Mutating a nanobody against an SgcJ/EcaC family oxidoreductase

The target is an SgcJ/EcaC family oxidoreductase from Streptomyces phaeochromogenes: MGSAGSALPQLKRLIQRQADAWNRGDGTAFANTYAEDAEFITFDGTHLRGRPEMARNFQIYFDHYTKGTRLVFTKVPVTLRYPTPTTAVMITNGCVANPGEPECRPDSHSVQTYVAAHRERGWELVSFQNTRVQNLLPPPRT

The starting nanobody, numbered sequentially rather than by an antibody scheme: QVQLQESGGGLVQPGGSLRLSCAASGTTSFILDMGWYRQAPGKERELVASIGPFGGTKYAESVEGRFTISRDNVKNTLYLQMNSLKPEDTAMYYCRDNVKGSWGQGTQVTVSS

Predicted complex (target, then binder):
Amino acid sequence: MGSAGSALPQLKRLIQRQADAWNRGDGTAFANTYAEDAEFITFDGTHLRGRPEMARNFQIYFDHYTKGTRLVFTKVPVTLRYPTPTTAVMITNGCVANPGEPECRPDSHSVQTYVAAHRERGWELVSFQNTRVQNLLPPPRT
Amino acid sequence: QVQLQESGGGLVQPGGSLRLSCAASGTTSFILDMGWYRQAPGKERELVASIGPFGGTKYAESVEGRFTISRDNVKNTLYLQMNSLKPEDTAMYYCRDNVKGSWGQGTQVTVSS
Repeated sequence: MGSAGSALPQLKRLIQRQADAWNRGDGTAFANTYAEDAEFITFDGTHLRGRPEMARNFQIYFDHYTKGTRLVFTKVPVTLRYPTPTTAVMITNGCVANPGEPECRPDSHSVQTYVAAHRERGWELVSFQNTRVQNLLPPPRT
Repeated sequence: QVQLQESGGGLVQPGGSLRLSCAASGTTSFILDMGWYRQAPGKERELVASIGPFGGTKYAESVEGRFTISRDNVKNTLYLQMNSLKPEDTAMYYCRDNVKGSWGQGTQVTVSS
């Protein structure tokens, strides 16, 4: 049973590897920070299943859409809880910065939920969901 | 096998707006990278805007700030909101699945007074 110690050191290493892979545009390295059977949900509802699908999507994104952005984790963790001895739920805050800019893009601030499982080789990320913080306008008064 | 159907083109005055739609059918899969292209008479077909994974977008310089690409991944429908239209925007507009290289049949946009 691998539930006696904190998951936080291993999760922080995985998250640092995610940022490193993002910053160099490596879709395979990014996907490899997740379990082979992981579920990945982006802020726009895109649902990716497993490493091959994640790697393909991230590589298209990095090659054609990001122009060298940096992934920034602004709080790790906001919350870390253990619903069972072998399950961790971690909430983080993050954002994306343009090349050469110290501040994140204002529209990129987001909240992440990670689910991790303790398996034979340690803690693995098995689920991810991202929510982008939005300034929602109220509906018109009728 | 993917079929793309554009709609929403028409005649509009300079300064006006149009919204193009492209419905994708013949696939059960999410389309990773889609774009709008246009071709004016006597000119090469050019990229107008594309949208990829995770809301990534690109725009031609000539339309940036005036056009907005978006999509509904549940409905497999691509949109192009065109504001502040100019006569230079007159062209046949095509939807494309950038992964498989499939094209729609096009919808005409004409901007004239």

All structures and changes in binding described here are computed predictions, not laboratory measurements.

What does L32I/P53Y/T57I do to the starting design? In the binder's CDR1, L32 lies against target R56, N57 and I60. In CDR2, P53 meets target N57, I60, Y61 and Y65, while T57 grazes target Y65.

Result: The modelled interface deteriorates sharply, leaving no reliable pose. Tyrosine may be too large for the proline's place against the target helix, though any of the three mutations could contribute.

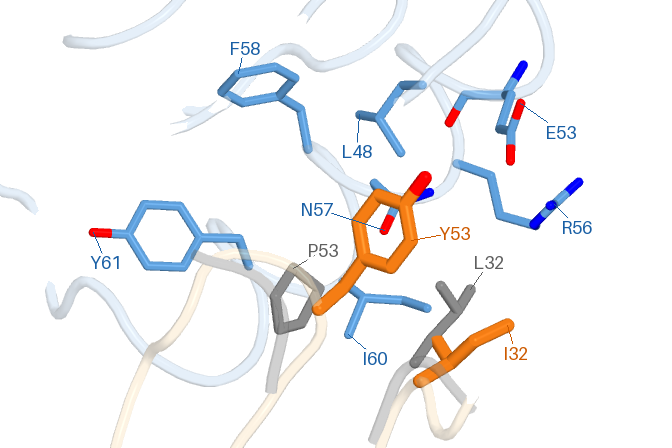
P53Y and L32I overlaid on the starting pose near target R56, N57, I60 and Y61, with old side chains gray, new ones orange and target residues blue. Dashes in these pictures mark polar contacts in a single prediction; the description keeps to bonds found in a majority of the models.

What if P53R alone replaces that proline, which sits against target N57, I60, Y61 and Y65?

Result: This is predicted to be strongly deleterious, and the mutant cannot be placed with confidence. The largely hydrophobic patch probably suits a compact ring better than a long, charged chain, and proline may also hold CDR2 in shape.

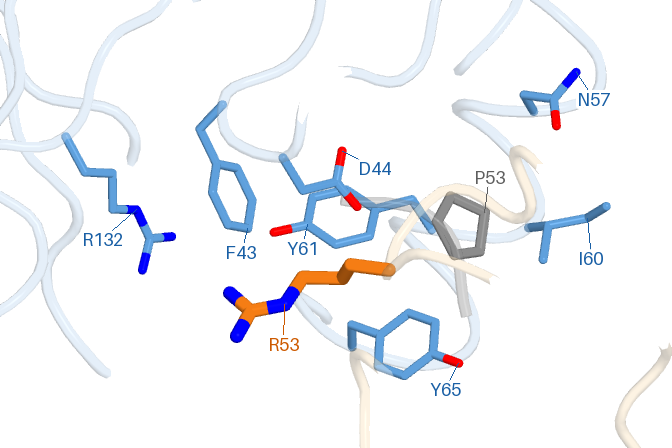
P53R with target residues including N57, I60, Y61 and Y65.

How does F30G/S50L/F54Y fare? Binder F30 rests on target T46, binder S50 hydrogen-bonds to target Y65, and binder F54 nestles among target T42, L48, N57, F58 and Y61.

Result: Affinity is expected to fall greatly, and no dependable pose emerges. Glycine removes a ring, leucine cannot make serine's side-chain hydrogen bond, and tyrosine adds a hydroxyl to a packed site, so there are several plausible causes.

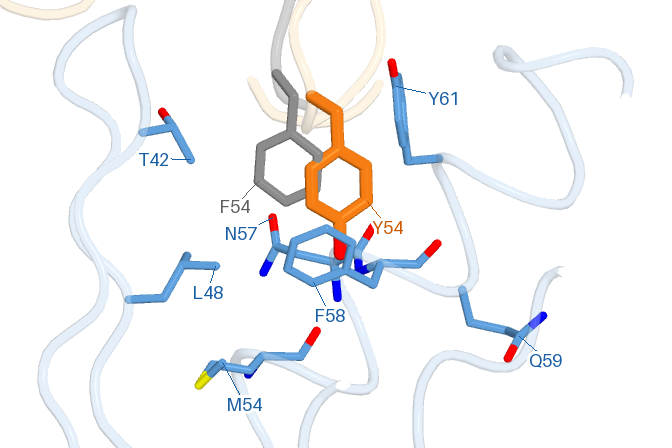
F54Y overlaid on the starting pose near target T42, L48, F58 and Y61.

What about I51L, at a CDR2 residue that only brushes target Y65?

Result: The modelled interface improves, and this mutant becomes the working design. Leucine touches target Y65 just as lightly, so the contacts do not explain the gain.

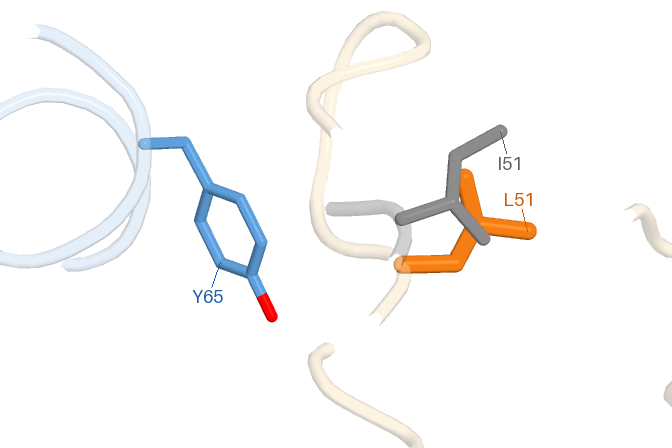
I51L beside target Y65.

Does K100R matter, given that this CDR3 lysine has no consistent contact with the target?

Result: It is predicted to be deleterious and is not kept. Arginine finds no steady partner either, leaving the reason unclear.

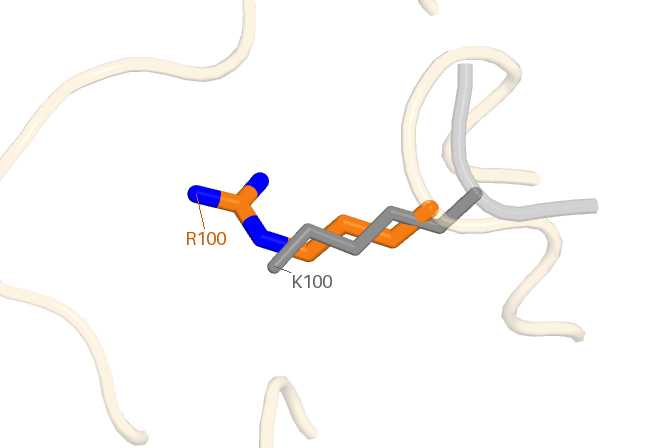
K100R, with no target residue near enough to draw.

What happens when T57W puts a large ring in place of the threonine that grazes target Y65?

Result: The mutation is expected to reduce affinity relative to the working design. Tryptophan still only skims target Y65, so its bulk adds no evident packing, though that alone does not explain a loss.

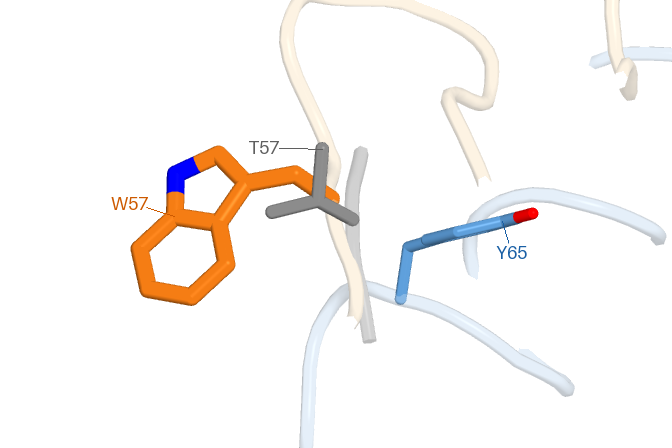
T57W beside target Y65.

And the combination T28S/T57W/K100R? Binder T28 and K100 have no steady target contacts, and binder T57 lightly touches target Y65.

Result: The modelled interface deteriorates. Binder S28 now brushes target R49, while the other two positions gain nothing. That faint contact apparently cannot offset two individually unfavorable mutations.

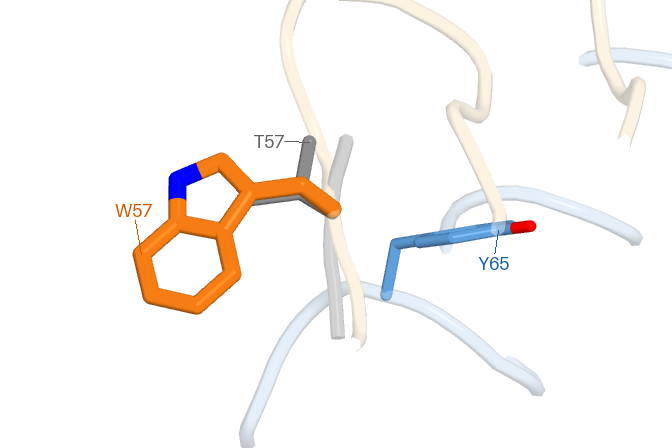
T57W in the triple mutant, beside target Y65.

Where does L51V/P53V/N98I lead? Binder L51 and N98, the latter in CDR3, both graze target Y65, and binder P53 lies against target N57, I60, Y61 and Y65.

Result: A large loss of affinity is predicted, with no trustworthy pose. Even a small hydrophobic residue may be unable to replace proline's backbone constraint, but the accompanying mutations prevent a firm conclusion.

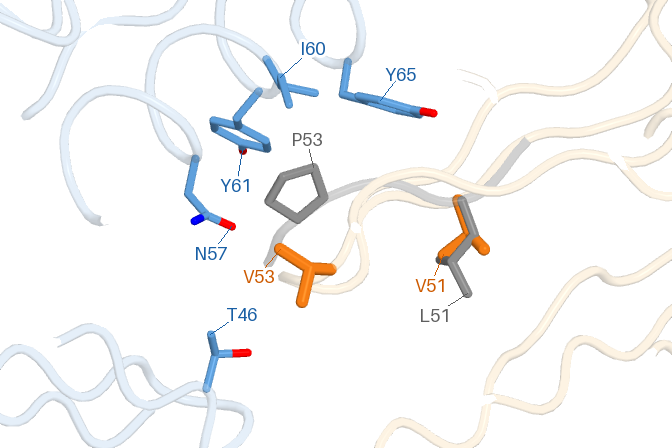
P53V and L51V overlaid on the working design's pose near target N57, I60, Y61 and Y65.

What follows from L32I/V99E/K100R? In the working design, L32 leans on target R56 and N57, V99 in CDR3 skims target I60, and binder K100 has no steady partner.

Result: The set is predicted to be beneficial, and all three mutations join I51L in the working design. Binder E99 forms a salt bridge with target R56 and rests on target I60, while binder I32 meets target R56, N57 and I60. Elsewhere, the binder's G52 backbone hydrogen-bonds to target Y65, and binder F54 reaches target T46. The salt bridge is a plausible, unisolated cause, perhaps outweighing the positive charge of binder R100 close to target R56.

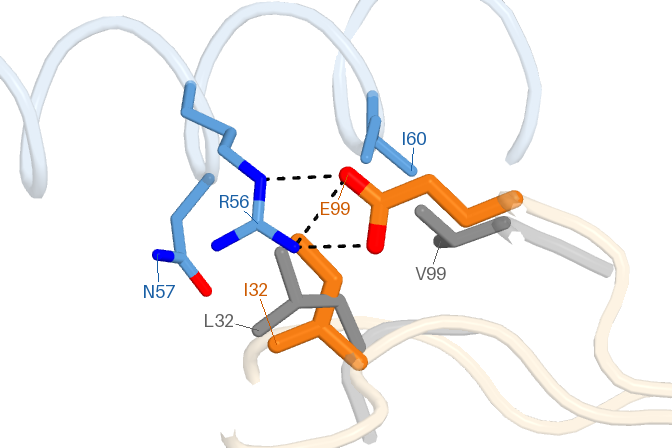
L32I and V99E with target R56, N57 and I60.

How does L51F/F54R/E99K compare? Binder L51 brushes target Y65, binder F54 fills the pocket of target T42, T46, L48, N57, F58 and Y61, and binder E99 pairs with target R56 while touching I60.

Result: The modelled interface deteriorates severely, and the pose becomes uncertain. Lysine would face a like charge at target R56, and arginine would bring charge into a partly aromatic pocket. Either could be costly.

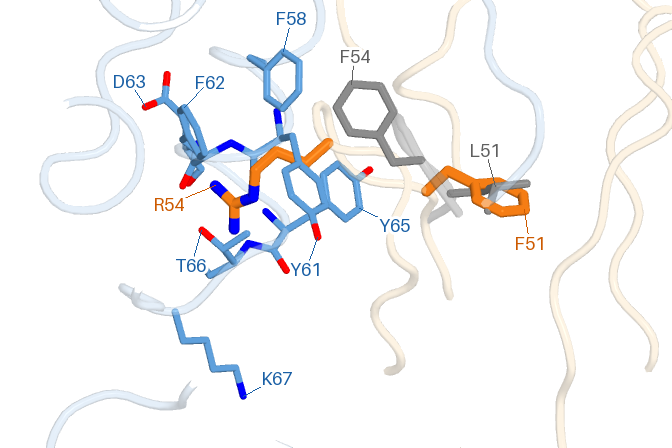
F54R and L51F overlaid on the working design's pose near target F58, Y61 and Y65.

What is the effect of S29D/F30N/T57W? In CDR1, S29 has no regular contact and F30 by now only grazes target R56, while binder T57 skims target Y65.

Result: This mutant is expected to enhance affinity and becomes the working design. Binder N30 makes a backbone hydrogen bond with target R56, which binder D29 touches lightly. Binder W57 still only brushes target Y65, and the bond from binder G52 to that tyrosine is lost. Since T57W alone is unfavorable in an earlier background, the gain probably comes from CDR1, where aspartate may complement the target's arginine.

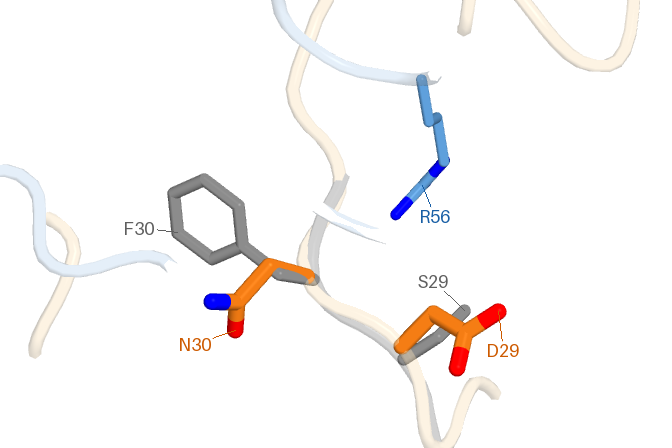
F30N and S29D beside target R56.

What does D33N/G52D/P53V bring? Binder D33 lies against target I60 and Y65 and hydrogen-bonds to the latter. Binder G52 grazes the same tyrosine, and binder P53 contacts target N57, I60, Y61 and Y65.

Result: The combination is predicted to be highly deleterious, with no reliable placement. Losing proline, crowding the glycine position or altering the hydrogen bond could each be responsible.

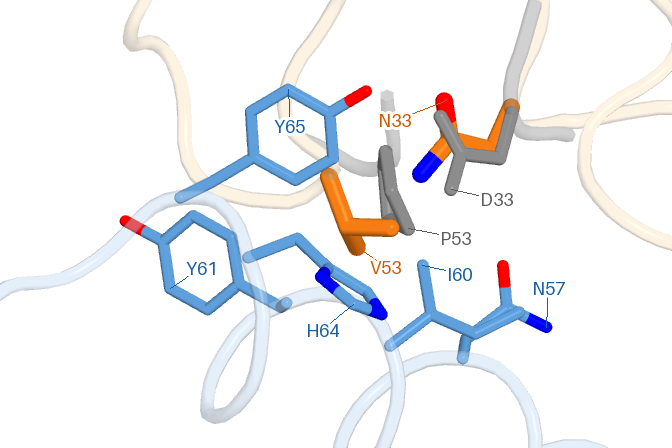
P53V and D33N overlaid on the working design's pose near target I60, Y61 and Y65.

What does one added hydroxyl do, when F54Y alone alters the ring held by target T42, T46, L48, N57, F58 and Y61?

Result: Predicted affinity drops steeply. Tyrosine keeps target T42, F58 and Y61 but trades T46, L48 and N57 for W22 and F43. The ring seems to shift, possibly because its original position cannot accommodate a hydroxyl.

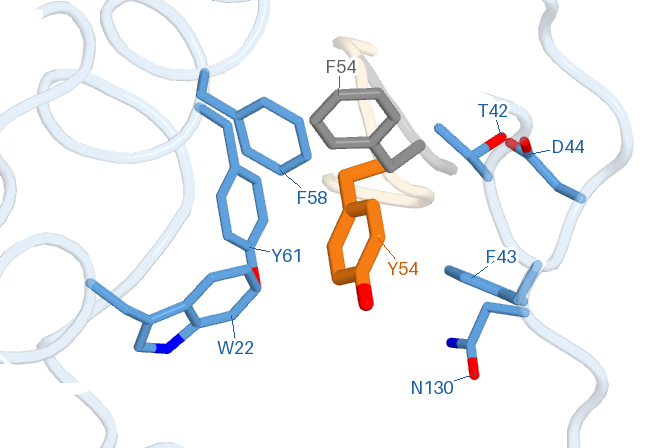
F54Y among target W22, T42, F43, F58 and Y61.

How about S50F, at the serine that hydrogen-bonds to target Y65?

Result: The modelled interface deteriorates greatly, and no convincing pose remains. Phenylalanine lacks the bonding hydroxyl, and its rigid bulk probably crowds the target tyrosine.

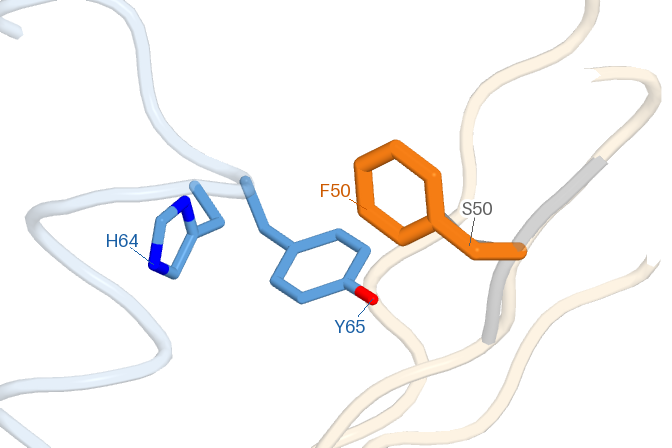
S50F overlaid on the working design's pose near target H64 and Y65.

What comes of I32V/S50K/F54N? Binder I32 rests on target R56, N57 and I60, binder S50 bonds to target Y65, and binder F54 occupies the pocket around target F58.

Result: The mutant is expected to reduce affinity and is set aside. Binder V32 only skims its neighbors, and binder N54 retains just target F58 and Y61. Binder K50 lies along target Y65 and hydrogen-bonds to the target H64 backbone, while binder K58 loses its packing on that tyrosine. Binder L51 and G55 gain backbone hydrogen bonds to target Y65 and D44, respectively. The new bonds apparently do not repay the lost packing.

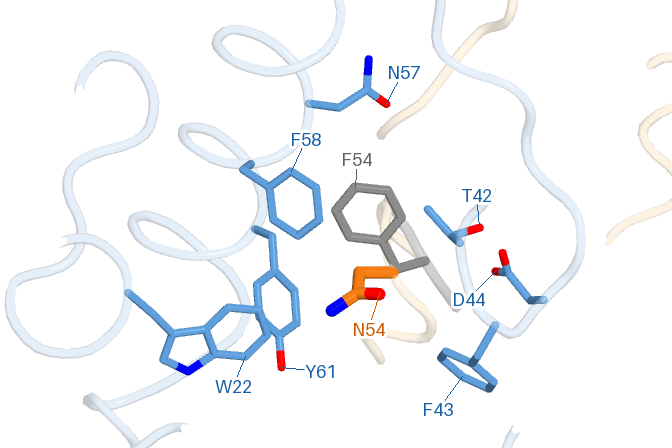
F54N with target residues including D44, F58 and Y61.

How does the interface respond to N30D/L51R/G52L? Binder N30 has a backbone hydrogen bond with target R56, and binder L51 and G52 both brush target Y65.

Result: These mutations are predicted to be strongly deleterious, and the pose is unresolved. Larger side chains just before binder P53 may distort CDR2, although no mutation is tested separately.

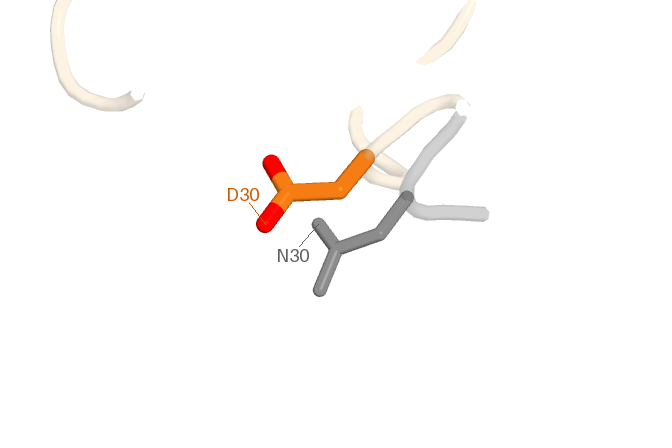
N30D overlaid on the working design's pose, with no target residue near enough to draw.

The best design overall carries S29D/F30N/L32I/I51L/T57W/V99E/K100R, and its confidently modelled interface is far better than the starting one: QVQLQESGGGLVQPGGSLRLSCAASGTTDNIIDMGWYRQAPGKERELVASLGPFGGWKYAESVEGRFTISRDNVKNTLYLQMNSLKPEDTAMYYCRDNERGSWGQGTQVTVSS

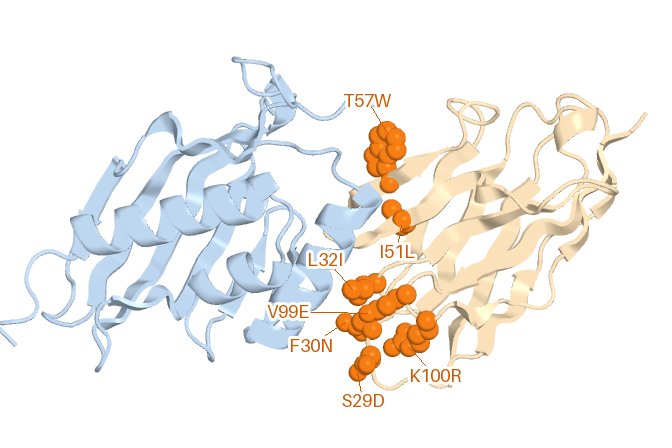
The final complex, with the target pale blue, the binder pale orange and side chains that differ from the start as orange spheres.

Against this target, the predictions favor a binder anchored by CDR2, with phenylalanine at 54 in the pocket around target L48, F58 and Y61, and proline at 53 against target N57, I60, Y61 and Y65. They favor small polar partners for target Y65, namely binder D33 and S50, with binder K58 alongside target H64 and Y65. Around target R56, they favor a binder with isoleucine at 32, glutamate at 99, aspartate at 29 and a backbone hydrogen bond from asparagine at 30, though these gains come only in combinations.

Leucine at binder position 51 is predicted to help for no visible reason, whereas binder W57 and R100 are carried along with no evidence of a benefit of their own. The predictions argue against arginine at binder position 53, phenylalanine at 50 and even tyrosine at 54. Less directly, they disfavor other replacements of binder P53 or F54, and a positive charge at binder position 99.